Shaping a nanobody against a plasmid stabilization protein

The surface covered by this nanobody, on a plasmid stabilization protein from Pseudomonadota, joined a helix bearing lysine, arginine and glutamine to nonpolar strand residues and neighboring loops. All structures and binding outcomes described here came from computation, not from measurement.

Target sequence: MPSYRIEIAKQAQKQLRRLPVRVQENIAEKIAILGINPVNPGLDIKRLVNNPLGEFRLRVGNYRVIFNRDDTIRIIQIILIGHRKLIYK

Starting nanobody: EVQLLESGGGEVQPGGSLRLSCAASGFTFSDYGMHWYRQAPGKQREWVSTIFSSGFTRYAESVKGRFTISRDNAKNTLYLQMSSLRAEDTAVYYCARIGEFSTSPDVWGQGTLVTVKP

Predicted starting complex, target first:
């Protein structure tokens, strides 16, 4: 698939900055791959049903990245980033 | 203190329109995404629409094409333009702030009643 522009919401930026540096690097790497090819088989993506925040969830270890994808304008919006135990509460 | 206050509810005939407002105070409104939820009598509260700080929007399938969410960051105000209203849209409508750490909203308004009369 052609590449997508990544937009990271201010809330997701704040969430990311609070994580340990090594976790930030791992998540940033997976987000970069997502922008290059959102169907890359190395990405653990699940579609979310009736979620107010996002259509998709990317798993990065114990962390989850909630995002939307607009194929018409080729934008991926990163909405929330957080630990699996907290992000769905 | 963080506060959200809804207004604009009322009675309307089927096919009619209403515009709801949500006045926000006590936080940097432009930094946060916002929701509308609604609760019909005897039902659980359900998600209606979301607008992110970027301006991107999402809608529940039941309201898509009939409702438009918008925001005015200069006025710290969230809006819901409702059109083609139906009896099943009768509910108390709540604005809510996207939670900082979870998918659940972290601040709620008191609600405004919308009644679509037969």
């Amino acid at each position: 698939m052609p590449s997508y522009r990544i937009e990271i919401a201010k809330q997701a930026q704040k969430q990311l900055r609070r994580l340990p540096v090594r976790v930030q690097e791992n998540i940033a790497e997976k987000i970069a791959i997502l922008g290059i090819n959102p169907v890359n088989p190395g990405l653990d993506i699940k579609r979310l049903v009736n979620n107010p925040l996002g259509e998709f969830r990317l798993r990065v270890g114990n962390y989850r990245v909630i995002f939307n994808r607009d194929d018409t304008i080729r934008i991926i919006q990163i909405i929330l980033i957080g630990h699996r135990k907290l992000i769905y509460k | 203190e963080v506060q959200l206050l809804e207004s604009g509810g009322g009675e309307v005939q089927p096919g009619g329109s209403l515009r709801l407002s949500c006045a926000a105070s006590g936080f940097t409104f432009s930094d946060y995404g916002m929701h509308w939820y609604r609760q019909a009598p005897g039902k659980q509260r359900e998600w209606v629409s979301t607008i992110f700080s970027s301006g991107f929007t999402r809608y529940a399938e039941s309201v898509k094409g009939r409702f438009t969410i918008s925001r005015d960051n200069a006025k710290n105000t969230l809006y819901l333009q409702m059109s083609s209203l139906r009896a099943e849209d009768t509910a108390v409508y709540y604005c809510a702030r996207i939670g900082e750490f979870s998918t659940s909203p972290d601040v709620w308004g008191q609600g405004t009643l919308v009644t679509v009369k037969p």

Residues were numbered sequentially along each chain, without an antibody scheme. At the start, binder Asp31 formed salt bridges with target Lys10 and Lys14, while binder Tyr32 and Ile98 lay against target Gln11 on the same helix. Binder Trp47, Thr50, Phe52 and Arg58 covered the target loop from Asn51 to Gly54, and CDR3 reached the target's C-terminus. Each design was made from the best sequence so far, called the parent sequence.

The first design, Ser53Asp + Glu100Asp + Thr103Leu, ranked better than the start. In CDR2, Ser53 had only grazed target Lys10, whereas Asp53 hydrogen-bonded to the backbone of Lys10 and Gln11. In CDR3, position 100 exchanged a backbone hydrogen bond to target Gln15 for a salt bridge with Arg18. Leu103 gave up the threonine's contacts with target Ile87 and Tyr88, kept Leu53, and settled against Leu80 and Gly82, a nonpolar patch suited to leucine. Binder Asp31 lost its salt bridge to target Lys14. No change could be credited alone, and all three entered the parent sequence.

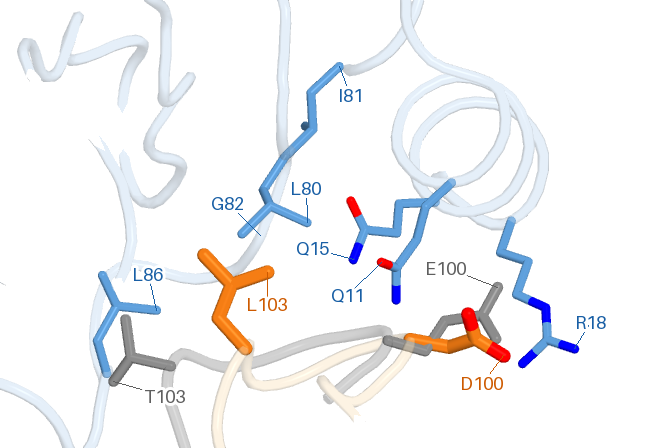
Thr103Leu and Glu100Asp near target Gln15, Arg18, Leu80 and Gly82, with the old binder laid onto the new pose, old side chains gray, new ones orange and target residues blue. Here and below, any dashes link polar atoms that lie close in one sampled model; the discussion ignores those that don't recur across predictions.

With Phe101Asp, predicted affinity was lower. The CDR3 ring had rested against target Arg18, and the aspartate formed a salt bridge with that residue instead. Pairing charges carries the cost of shedding water, so the bridge may have been worth less than the aromatic contact it replaced.

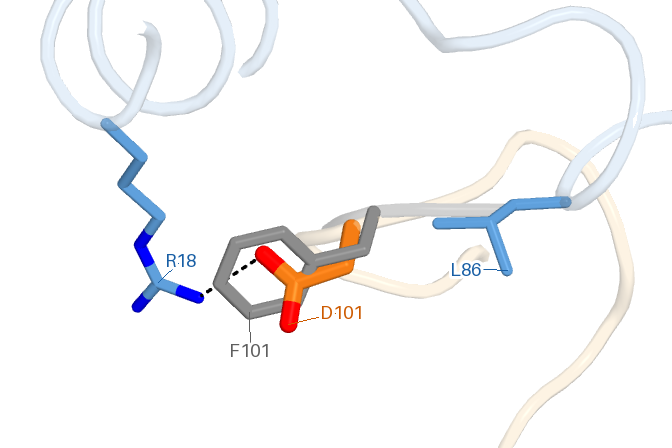
Phe101Asp beside target Arg18 and Leu86.

Asp100Glu + Leu103Val + Pro105Arg, all in CDR3, ranked far worse. In the parent sequence, Asp100 paired with target Arg18, Leu103 occupied the nonpolar patch, and Pro105 had no steady partner. The variant could not be placed reliably on the target, and the loss could not be assigned to any one change.

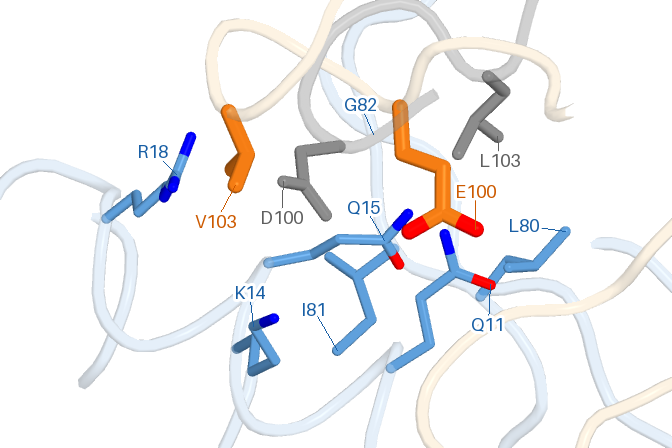
Asp100Glu and Leu103Val, laid onto the earlier design's pose, near target Gln15, Arg18, Leu80 and Gly82.

Asp53Phe was strongly disfavored by the calculation. The aspartate had hydrogen-bonded to the target backbone at Lys10 and Gln11, and no dependable complex emerged without it. Aspartate suits the exposed backbone NH groups at the start of a helix, a role that a bulky nonpolar ring presumably could not fill.

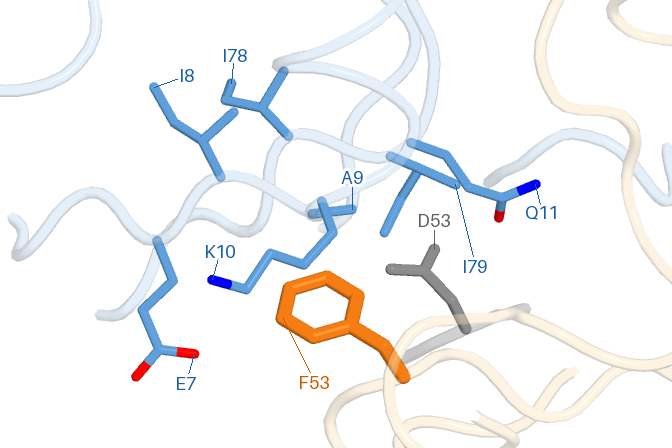
Asp53Phe near target Ala9, Lys10, Gln11 and Ile79.

Ile98Asn gave a much lower predicted affinity. Early in CDR3, Ile98 had contacted target Leu80 while its backbone hydrogen-bonded to Gln11. The variant's binding mode was uncertain, but a polar amide was probably a poor substitute for hydrocarbon beside a leucine.

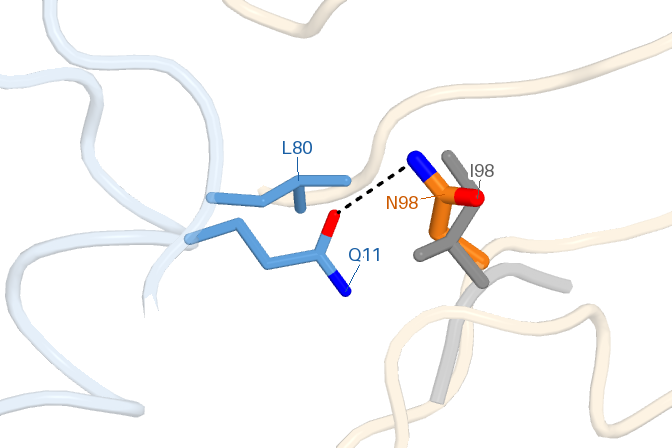
Ile98Asn with target Gln11 and Leu80.

The Leu103Ile design ranked far worse. Leucine had fitted against target Leu53, Leu80 and Gly82, whereas its isomer yielded no trustworthy arrangement of the two proteins. Both side chains are nonpolar and equal in size, but isoleucine branches next to the backbone, which suggested that this site was sensitive to shape.

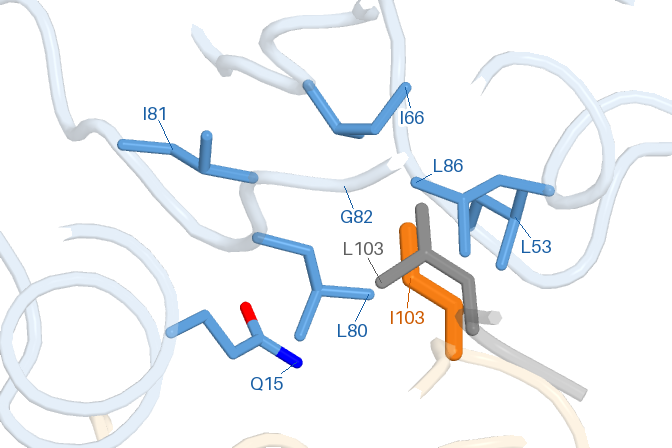
Leu103Ile among target Leu53, Ile66, Leu80 and Gly82.

Gly33Leu, in CDR1, was disfavored by the calculation. The glycine backbone had hydrogen-bonded to target Gln11; leucine instead leaned on Ile79, and the nanobody shifted. Despite some new contacts, binder Tyr32 lost a hydrogen bond to target Lys14, and binder Trp47 and Phe52 left target Asn51 and Leu53, respectively. Making room for a side chain apparently cost more than it returned.

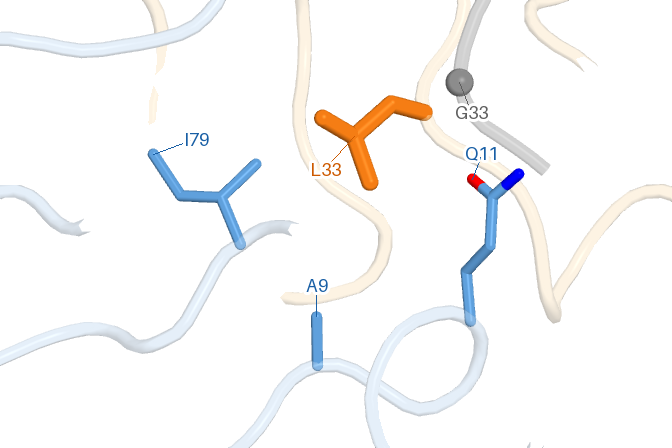
Gly33Leu near target Ala9, Gln11 and Ile79.

Gly33Asn ranked worse than the parent sequence. Asparagine only brushed target Gln11 and Ile79, and the glycine's backbone hydrogen bond was gone. So were the bonds from binder Tyr32 to target Lys14 and from binder Asp53 to the backbone of target Gln11. With polar and nonpolar replacements both disfavored, limited space was the likelier problem.

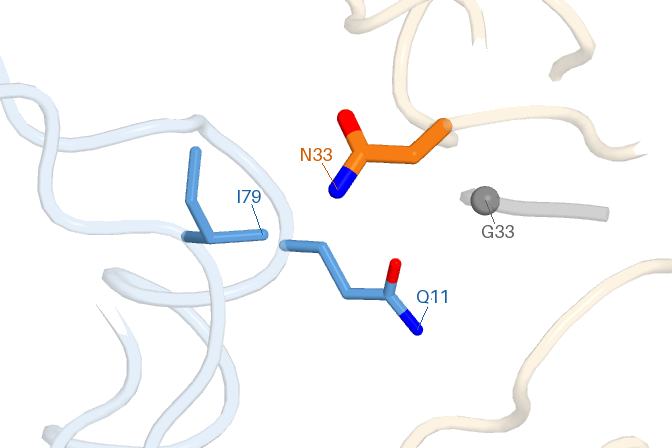
Gly33Asn beside target Gln11 and Ile79.

For Arg58Asp, predicted affinity was far lower. This CDR2 arginine had hydrogen-bonded to the backbone of target Asn51 and lain against Gly54. The variant had no convincing placement. Aspartate is much shorter and cannot donate a side-chain hydrogen bond to a carbonyl, and nearby target Glu55 may also have repelled it.

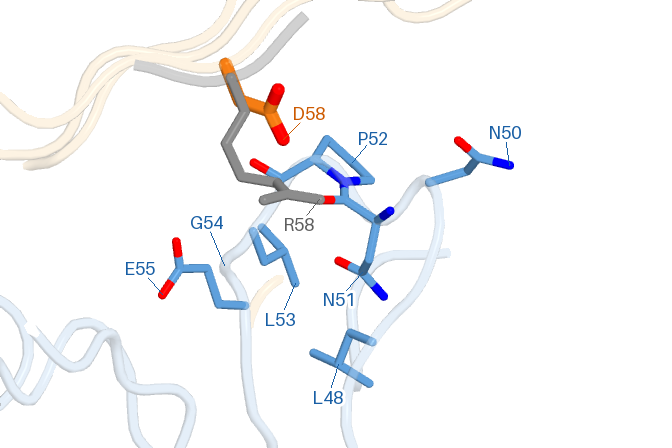
Arg58Asp near target Asn51, Gly54 and Glu55.

The calculation strongly disfavored Asp53Tyr. The parent's hydrogen bonds to target Lys10 and Gln11 gave way to an interface too uncertain to interpret. Tyrosine's hydroxyl did not rescue an aromatic ring here, consistent with a preference for a small hydrogen-bond acceptor.

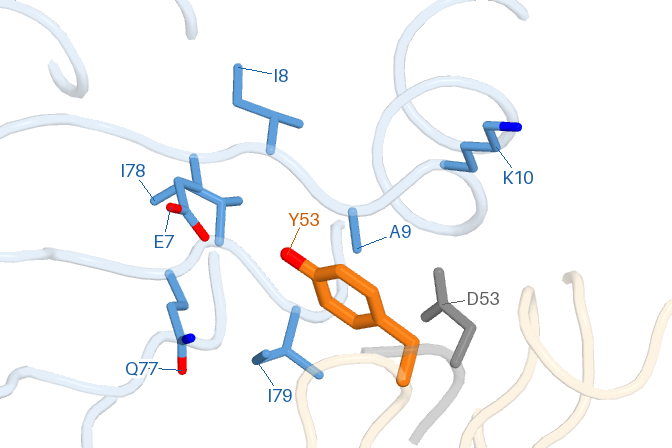
Asp53Tyr near target Ala9, Lys10, Gln77 and Ile79.

Arg58Asn ranked far worse. Asparagine made only glancing contact with target Asn51 and Gly54, without the arginine's hydrogen bond to the target backbone. Because a neutral residue also fared badly, lost reach seemed a better common explanation at position 58 than charge repulsion.

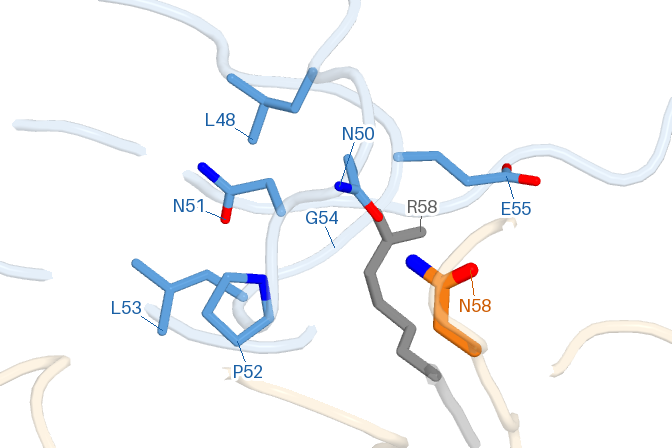
Arg58Asn alongside target Asn51, Pro52, Gly54 and Glu55.

With Ser102Asp, predicted affinity was much higher, and this design became the parent sequence. The CDR3 serine had scarcely met target Leu86, whereas aspartate lay against Lys85. Their opposite charges may have helped, although no salt bridge was modelled. Binder Phe101 also gained a backbone-to-backbone hydrogen bond with target His83, and binder Asp100 gained packing and a hydrogen bond with target Gln15. A better-seated CDR3 apparently outweighed the contacts lost by binder Phe56 and Gly99.

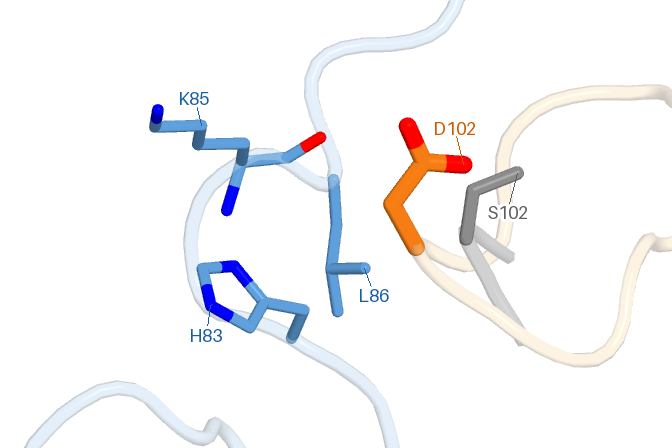
Ser102Asp with target His83, Lys85 and Leu86.

Thr50Ala ranked far worse than the new parent sequence. The CDR2 threonine had hydrogen-bonded to the backbone of target Pro52, which alanine, lacking a hydroxyl, hardly reached. Across the interface, binder Asp100 lost its hydrogen bonds to target Gln11 and Gln15, though it gained a salt bridge with Lys14. The hydroxyl may therefore have helped to position the whole nanobody.

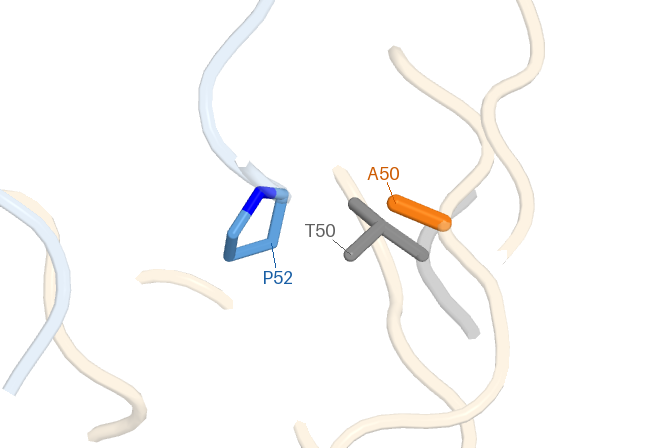
Thr50Ala beside target Pro52.

Tyr32Phe was heavily disfavored by the calculation. Both CDR1 rings rested on target Gln11, and the only contact lost was between binder Leu103 and target Ile81. The contacts did not explain why removing a hydroxyl cost so much.

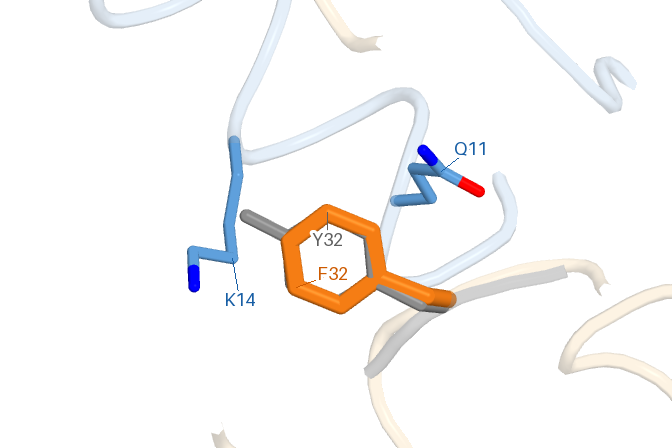
Tyr32Phe with target Gln11 and Lys14.

Predicted affinity was far lower for Ile98Trp. In this parent sequence, isoleucine sat against both target Leu53 and Leu80, with its backbone bonded to Gln11. Tryptophan left the docking unresolved, plausibly because its indole was too large for that space.

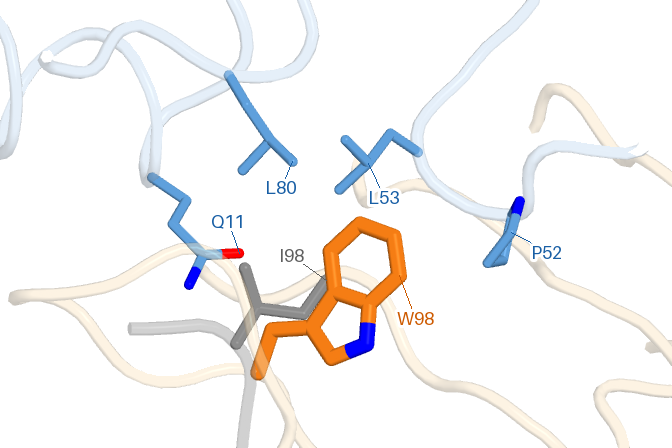
Ile98Trp among target Gln11, Pro52, Leu53 and Leu80.

Ile98Tyr ranked much worse. Tyrosine kept the backbone hydrogen bond to target Gln11 and the contact with Leu53, but lost Leu80. Binder Asp31 and Glu61 gained contacts, while Asp100 lost its hydrogen bonds to target Gln11 and Gln15. Together, the replacements at position 98 pointed to a need for a compact aliphatic side chain.

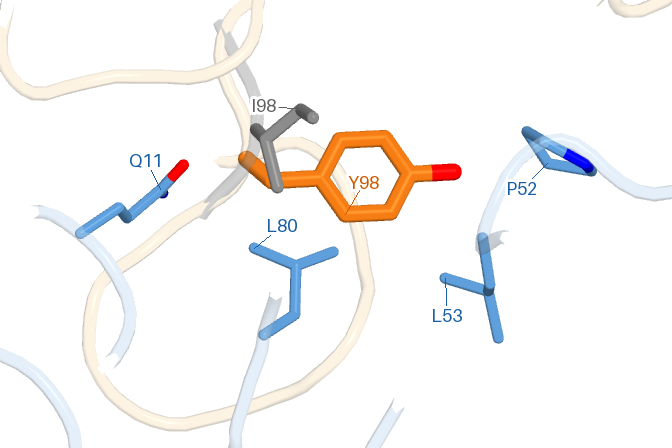
Ile98Tyr near target Gln11, Pro52, Leu53 and Leu80.

Phe56Ser was favored by the calculation and was carried into the parent sequence. The CDR2 phenylalanine had touched target Gln77, whereas serine had no lasting contact with the target, so the contacts did not account for the gain. One possibility was that a small polar residue suited a partly exposed position better than a nonpolar ring.

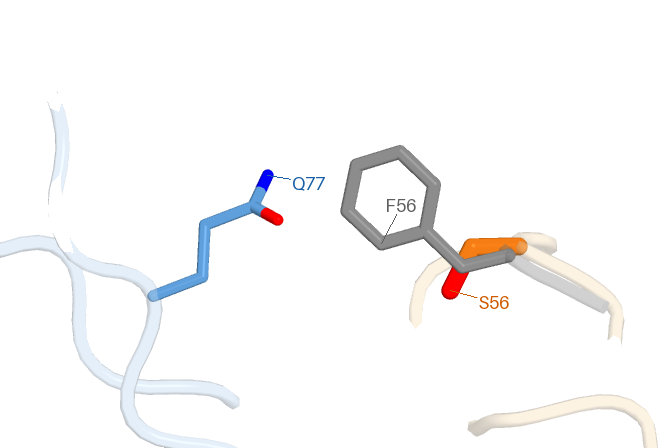
Phe56Ser beside target Gln77.

Asp100Glu gave a far lower predicted affinity. Glutamate preserved the salt bridge with target Arg18 but lost the aspartate's hydrogen bonds to Gln11 and Gln15, along with its packing against Gln15. The charge was unchanged, so the extra methylene probably moved the carboxylate out of register with the glutamines.

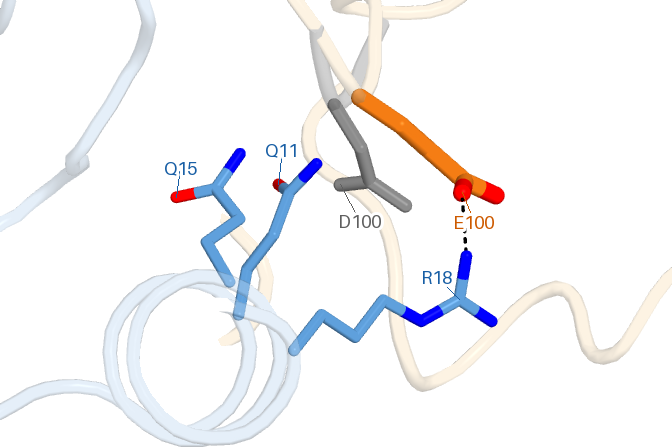
Asp100Glu with target Gln11, Gln15 and Arg18.

Gly33Asn + Arg58His + Asp102Glu ranked far worse. Asn33 lacked the glycine's backbone hydrogen bond to target Gln11. His58 stayed against target Gly54 but hydrogen-bonded to Glu55 instead of the Asn51 backbone. Glu102 found no steady partner, whereas Asp102 had met target Lys85 and bonded through its backbone to Arg64. Binder Asp100 also lost its hold on target Gln15. Gly33Asn had been disfavored alone in an earlier parent sequence, but the share of each change here was unknown.

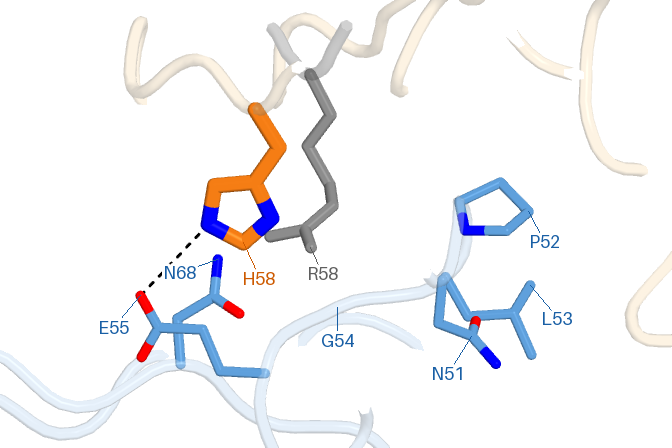
Arg58His near target Asn51, Gly54, Glu55 and Asn68.

The best design overall carried Ser53Asp + Phe56Ser + Glu100Asp + Ser102Asp + Thr103Leu. It ranked far better than the start, and its interface was predicted with confidence.

Final nanobody: EVQLLESGGGEVQPGGSLRLSCAASGFTFSDYGMHWYRQAPGKQREWVSTIFDSGSTRYAESVKGRFTISRDNAKNTLYLQMSSLRAEDTAVYYCARIGDFDLSPDVWGQGTLVTVKP

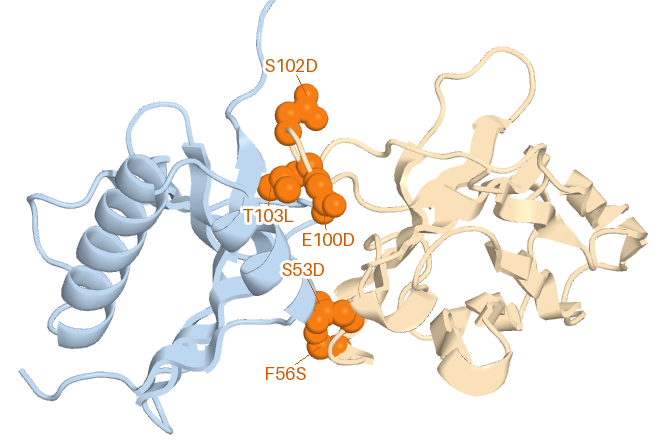
The whole final complex, with the target pale blue, the binder pale orange and the side chains that differ from the start as orange spheres.

Along the target's basic helix, the predictions favored short acidic side chains in particular places: binder Asp53 at the backbone of target Lys10, and binder Asp100 among target Gln11, Gln15 and Arg18. Binder Asp102, beside target Lys85 in a nearby loop, brought a large predicted gain by itself. On the nonpolar patch around target Leu53 and Leu80, they favored aliphatic residues of specific shape, binder Ile98 and Leu103. At the backbone of target Asn51 and Pro52, they favored the long donor of binder Arg58 and the hydroxyl of Thr50. Elsewhere on the binder, they preferred tyrosine at 32, glycine at 33, serine over phenylalanine at 56, and phenylalanine over aspartate at 101.

The predictions argued against aromatic bulk at binder positions 53 and 98, a polar amide at 98, added side chains at 33, and shorter residues at 50 and 58. They also cautioned against assuming that a new salt bridge would help or that a conservative change would be harmless: one hydroxyl removed at 32, one methylene added at 100 or one branch moved at 103 was enough to make predicted affinity far lower.